Substitutions in a minibinder against a Sutterella beta-ketoacyl synthase-like protein

The target was a beta-ketoacyl synthase-like N-terminal domain-containing protein from Sutterella.

Target sequence: MINCAQILAWSAWAPGLADRAAWLAALRTHGADFGLLSSEYAPLNAAEPKAPAVLVPPMLRRRLSPLGRAAAEAAAPLLAAAEDKNLPWVYASRWGDLQLAVDSLESVAAGGTVSPAAFSTSVHNAPPALLSIALGHTGNLTALAGGPFSLEAAFESAVGLLFEAPQVLLICADLKPPVQTNAAGVTHAVGLLLGRQHETADPNQWREVCAKGPCAALTTRPLSASETSDNRLDTLGGPSPALEVLAWLLGSDDRTFTHFDRHAAHIWAKTSRLEAETRHP

Starting minibinder sequence: MYYEKDDVRIEAYRKDGKLIIEVEHNGKTLIIILYEDDLEFIPSDIDSISKIARLALLFLINNQ

In silico complex, binder last:
Amino acid sequence: MINCAQILAWSAWAPGLADRAAWLAALRTHGADFGLLSSEYAPLNAAEPKAPAVLVPPMLRRRLSPLGRAAAEAAAPLLAAAEDKNLPWVYASRWGDLQLAVDSLESVAAGGTVSPAAFSTSVHNAPPALLSIALGHTGNLTALAGGPFSLEAAFESAVGLLFEAPQVLLICADLKPPVQTNAAGVTHAVGLLLGRQHETADPNQWREVCAKGPCAALTTRPLSASETSDNRLDTLGGPSPALEVLAWLLGSDDRTFTHFDRHAAHIWAKTSRLEAETRHP
Amino acid sequence: MYYEKDDVRIEAYRKDGKLIIEVEHNGKTLIIILYEDDLEFIPSDIDSISKIARLALLFLINNQ
């Protein structure tokens, strides 16, 4: 089965890259090169002002974690474009608010105790649940973590929801990883407003239906024998896998993009770039 | 000792002045070593740390 959807709109937020124009300018400067989306790109590593989260009422805004505020920034333009603001949401995060968990472990190392409140706010579903409440959202909310392939898992879930709703909001967000993990990564949120792509009586013609606008499809398959022996597959995703997919969606002419895990290949396909002419030679 | 699921096993003990927490989940093992002023993860893979650190915290909450 092919997981396919129309991409009606996209959004992203990161420190120093607050809106669509900023992201497109960064892609023109650096291309779809992974270096744009790595820890070496200074705006993504800058000491940040917090995401403003102006969509959220001021009283509730203070309760949002940095991750929730980033998610709000990605959600805002997509909710403005959505036909029904109570559309289903799919939210994903690779490691959530891991800093809170690490801070709690450090407290134990220093002879303290673990705060149940800090633990409760570190779970993956806390940011989207509070955001949903703050915005008065009454629709379906799915929160998940798929490790380095959280965006792919979210996309598969969203395609399933498109059988029941005409549009789905997809948000994938993560904070810069704790220094104690020795991992690379940047604070970011990526958003997609997904639409139904089956508008004919013949579901086998999805590509012709998707010709109405940019579409993406995701296929997951077992690794081949040569892929199983490839030592690059011991490296799970890049530091910010969702940003790799977004950069490919926005800026690459390549019709496919593949993420590998230890057991599978996750193959993206698209009908066209989301943004024509993102490069200026 | 607290278990969330049958496929989770957690053991904590002290050795050489350190608190060692071993977490086994779905065939993967993460070791957290707590010093007075530091901590270490083995392996240091962030996805393993993310998954298992919260299990270790829940175990500590239930045993403190």

All structures and binding effects were computed rather than measured, and they may be mistaken.

In the first trial, a variant carrying S50A and R54Q was assessed against the starting design, which served as the parent, and the predicted verdict was strongly detrimental. Both positions lay in the binder's helix, where S50 had rested against target W95 and R54 had hydrogen-bonded to the target backbone at W95 and S122. Alanine lacks the hydroxyl of serine, and glutamine is shorter than arginine and uncharged. The variant could not be placed reliably on the target, and this trial alone could not apportion the loss between the substitutions. The parent was kept.

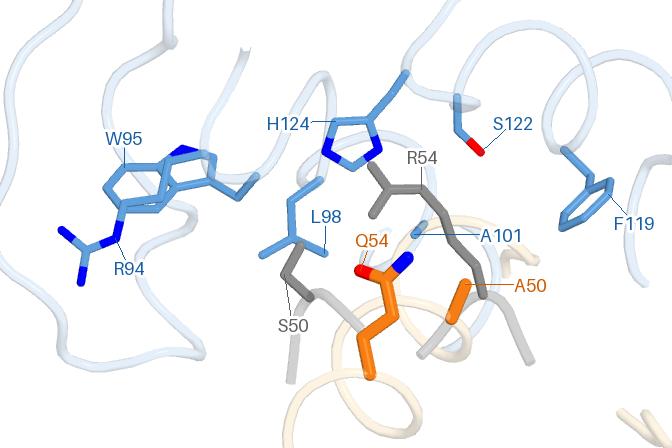
S50A and R54Q laid onto the parent's pose near target W95, S122 and H124, with old side chains in gray, new ones in orange and target residues in blue. Here and below, any dashes link polar atoms that lie close in one sampled model; only those that persist from model to model count as bonds in the text.

The L34I substitution, in the binder's third strand, was predicted to be roughly neutral with respect to affinity. Leucine had contacted target V108 and A109, whereas isoleucine contacted L105 and A109 on the same target helix. The two equally sized hydrophobic side chains appeared to trade one contact for a comparable one, and the substitution was not adopted.

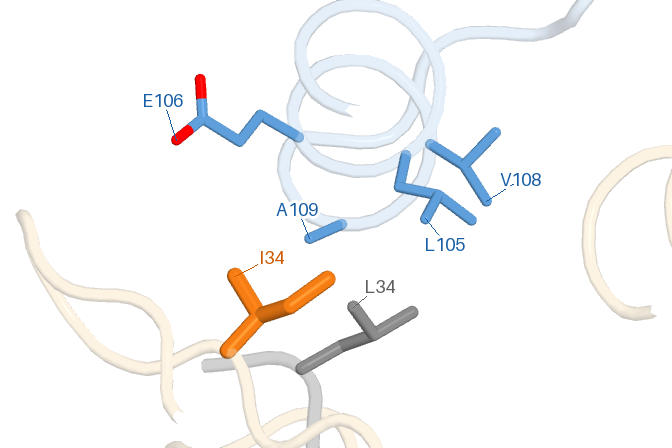
L34I beside target L105, E106, V108 and A109.

When introduced alone into the parent, S50A severely impaired predicted binding. Serine had lain against target W95, but the alanine variant yielded no dependable model of the complex. Removing the hydroxyl was therefore enough to cause a large loss in this background, even with binder R54 intact, although the contacts did not reveal why. The parent remained unchanged.

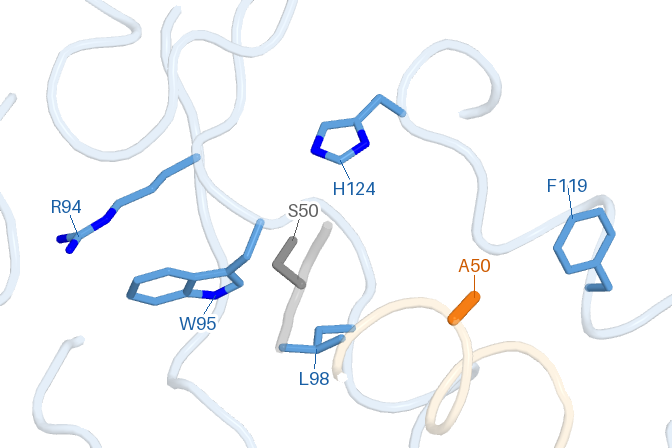
S50A laid onto the parent's pose near target R94, W95 and L98.

The I61Q change, toward the end of the binder's helix, seemed to hurt modelled binding. Isoleucine had sat on a hydrophobic patch formed by target V114, P116 and F119, while glutamine only grazed S115, P116 and F119. A polar amide was probably a poor match for this nonpolar surface. An added contact between binder L34 and target L105 did not make up the difference, and the variant was set aside.

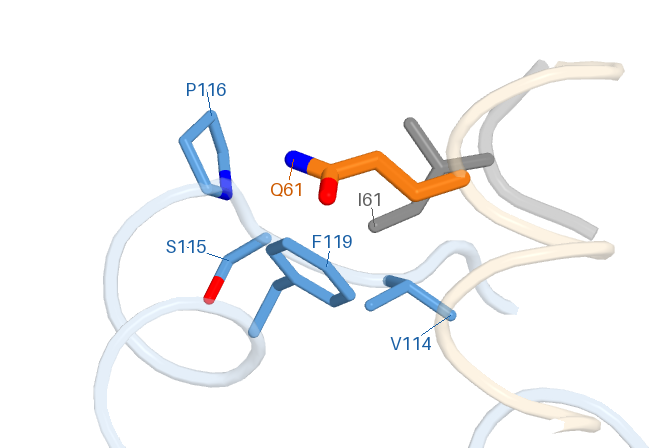
I61Q beside target V114, S115, P116 and F119.

The F41H variant was evaluated next, and the computed verdict was strongly detrimental. F41, in the binder's fourth strand, had leaned on target L105; with histidine, the binder's position on the target became uncertain. The smaller, more polar ring may have been less able to cover the leucine or to support the binder's own fold. Phenylalanine was retained.

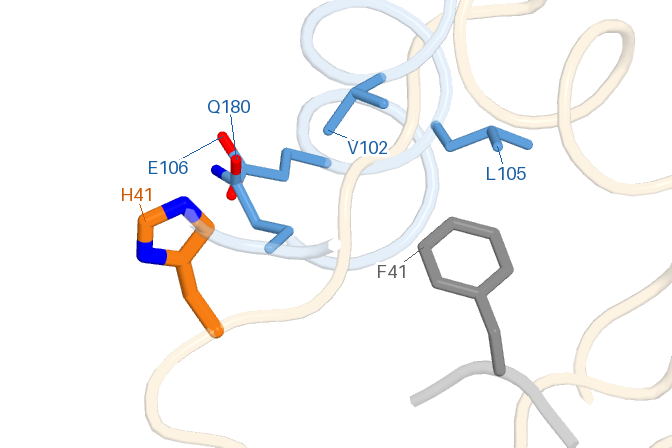
F41H laid onto the parent's pose near target V102, L105 and E106.

The R54Y substitution sharply reduced predicted affinity. Arginine had reached from the binder's helix to the target backbone at W95 and S122, and no trustworthy arrangement of the complex emerged with tyrosine. A rigid phenol presumably could not reproduce the hydrogen bonds of a guanidinium group on a long, flexible chain. The substitution was discarded.

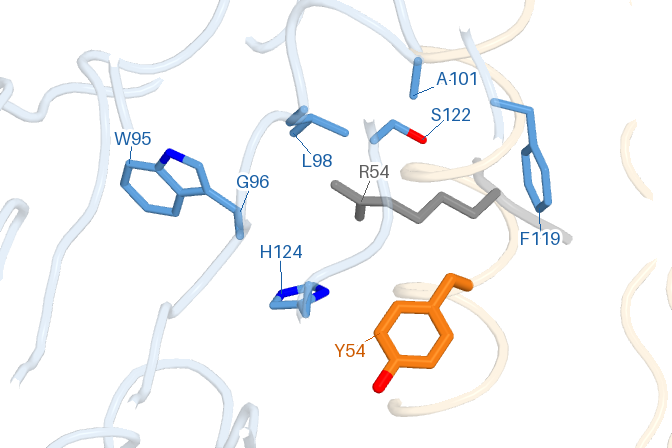
R54Y laid onto the parent's pose near target W95, F119, S122 and H124.

When introduced into a binder loop, E36D had essentially no effect on predicted binding. Glutamate had only brushed target A109 and A110, and aspartate made similarly faint contact with A109. Shortening a peripheral side chain while preserving its charge apparently changed little, and the parent stood.

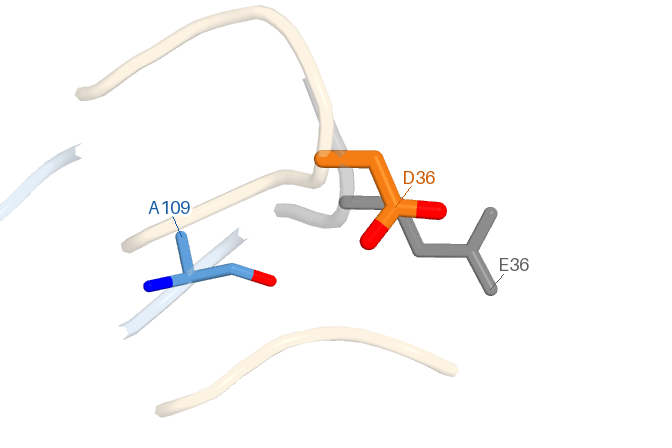
E36D beside target A109.

The R54W change seemed to hurt considerably in the predictions. The variant had no reliable placement, so nothing could be seen to replace the arginine's hydrogen bonds to target W95 and S122. Together with the tyrosine result, this suggested that aromatic bulk was no substitute for the reach and hydrogen-bond donors of arginine. R54 stayed in the binder.

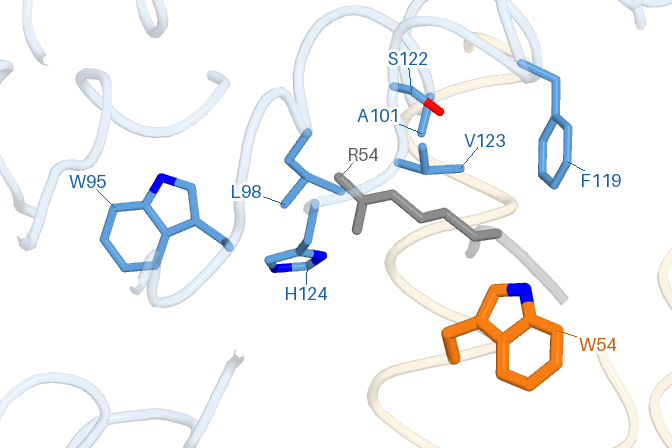
R54W laid onto the parent's pose near target W95, F119, S122 and H124.

For the L57Y variant, the predicted verdict was strongly detrimental. L57 had projected from the binder's helix into a largely hydrophobic pocket lined by target A101, S104, L105, V114 and F119. With tyrosine, the complex could not be modelled with confidence. The pocket likely had too little room for the larger ring or no suitable partner for its hydroxyl, and leucine was kept.

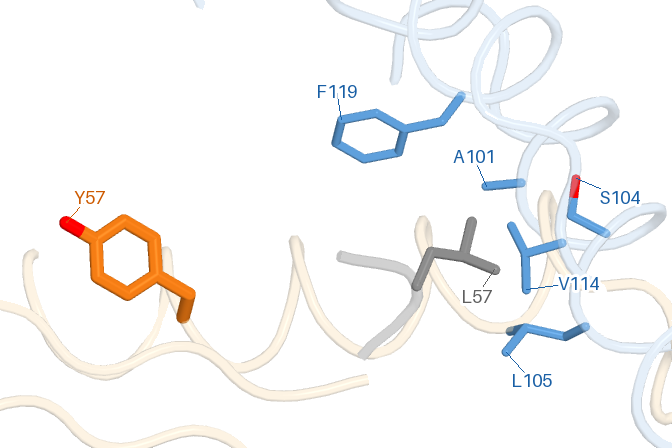
L57Y laid onto the parent's pose among target A101, S104, L105, V114 and F119.

The I61Y substitution enhanced predicted affinity. Isoleucine had contacted target V114, P116 and F119, and tyrosine lay against V114 and P116 in this model. Elsewhere, binder I46 lost its contact with target L98, and binder R54 lost its hydrogen bond to the backbone of target S122. A broad aromatic face may have covered the hydrophobic patch more effectively, but the contact changes alone did not account for the gain. The I61Y variant became the parent.

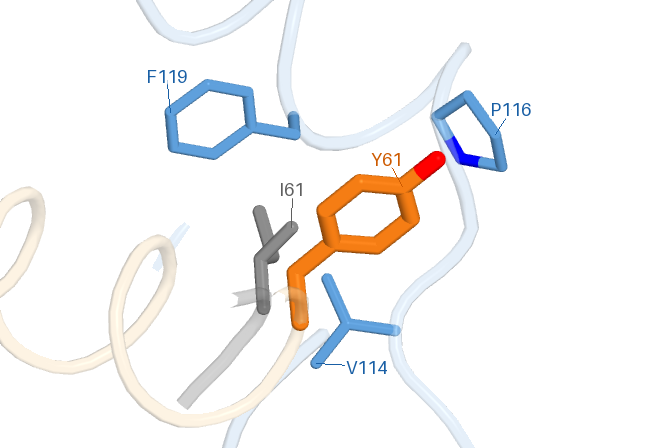
I61Y beside target V114, P116 and F119.

When introduced into this new parent, Y35L impaired predicted binding. At this binder loop position, both tyrosine and leucine made only glancing contact with target A109. The variant even gained contacts between binder I46 and target L98 and between binder D47 and target P148, so the interface offered no clear explanation. The tyrosine may instead have helped to shape the binder's loop. It was retained.

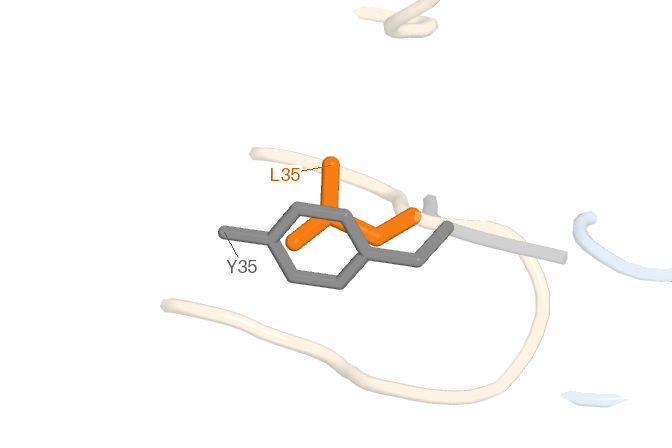
Y35L in the binder, with no target residue close enough to be drawn.

The L34F change seemed to help modelled binding. In the parent's model, L34 had touched target L105 and A109; phenylalanine kept both and also reached V108. Binder I46 and S50 gained contact with target L98 as binder I49 lost it, and binder D47 came against target P148. Because isoleucine had been neutral here, the benefit plausibly came from a larger hydrophobic side chain spanning more of the target helix. L34F was carried forward with I61Y.

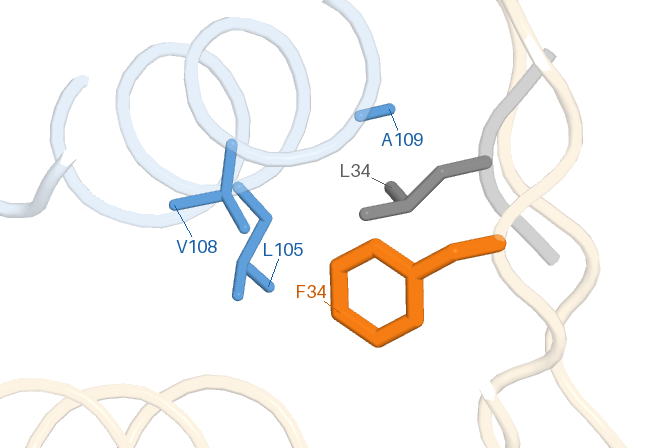
L34F beside target L105, V108 and A109.

A variant combining D38M and Y61V was assessed, and the computed verdict was strongly detrimental. In the binder's loop, D38 had skimmed target A109, whereas methionine found no consistent partner on the target. Binder Y61 lay against target V114 and F119 in this parent, and valine contacted the same residues with a much smaller side chain. Binder F34 lost target V108, while binder L19 gained target A109. Reduced coverage at position 61 would fit the earlier advantage of tyrosine, but removing the loop's charge could also have mattered, and neither substitution was tested alone. Neither was adopted.

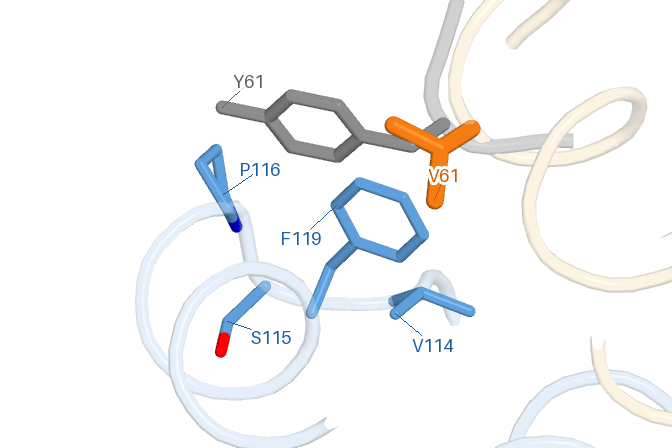
Y61V beside target V114, S115, P116 and F119.

The paired S50A and A53S substitutions, both in the binder's helix, enhanced predicted affinity. A50 rested on target W95 and L98, just as S50 had in the parent. A53 had lightly touched target L98, A101 and L105, and serine extended this light contact to V102. Binder R54 also gained a hydrogen bond and close contact with target H124. The pair in effect moved a hydroxyl about one turn along the helix, which may have let the helix settle differently. S50A alone had been very damaging in the starting design, but this parent also carried F34 and Y61, so the reversal could not be assigned to A53S alone. Both substitutions were kept.

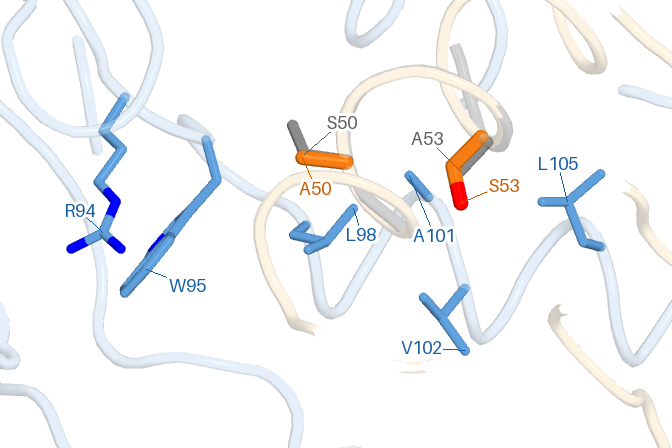
S50A and A53S near target W95, L98, A101, V102 and L105.

The best design overall carried L34F, S50A, A53S and I61Y. Its predicted binding was far better than that of the starting design, and its interface was modelled with confidence.

Final minibinder sequence: MYYEKDDVRIEAYRKDGKLIIEVEHNGKTLIIIFYEDDLEFIPSDIDSIAKISRLALLFLYNNQ

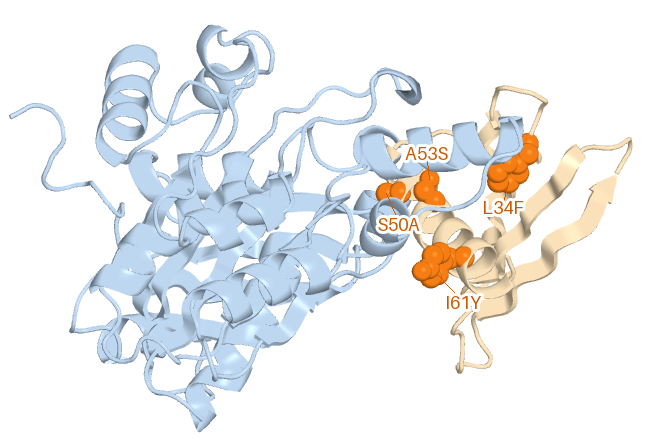
The whole final complex, with the target in pale blue, the binder in pale orange and the side chains that differ from the start as orange spheres.

Taken together, the predictions favored a binder that covered the target's hydrophobic surface with side chains sized to each site. Aromatic residues were preferred at binder position 34, where phenylalanine spanned target L105, V108 and A109, and at position 61, where tyrosine lay on target V114 and F119. Position 57 favored leucine against target A101, L105 and V114. Position 54 favored arginine, whose hydrogen bonding ended on target H124. Alanine at position 50 was favored only alongside S53, in a binder already carrying F34 and Y61. Several unvaried binder residues completed the modelled interface: I46 against target W95, L98, P177 and A183, D47 in a salt bridge with target R94, L39, I49, L58 and L60 in further packing, and Q64 hydrogen-bonded to the backbone of target V114. The predictions argued against aromatic replacements for binder R54, tyrosine at position 57, glutamine at position 61, histidine in place of F41, leucine in place of Y35, and the combination of D38M with Y61V.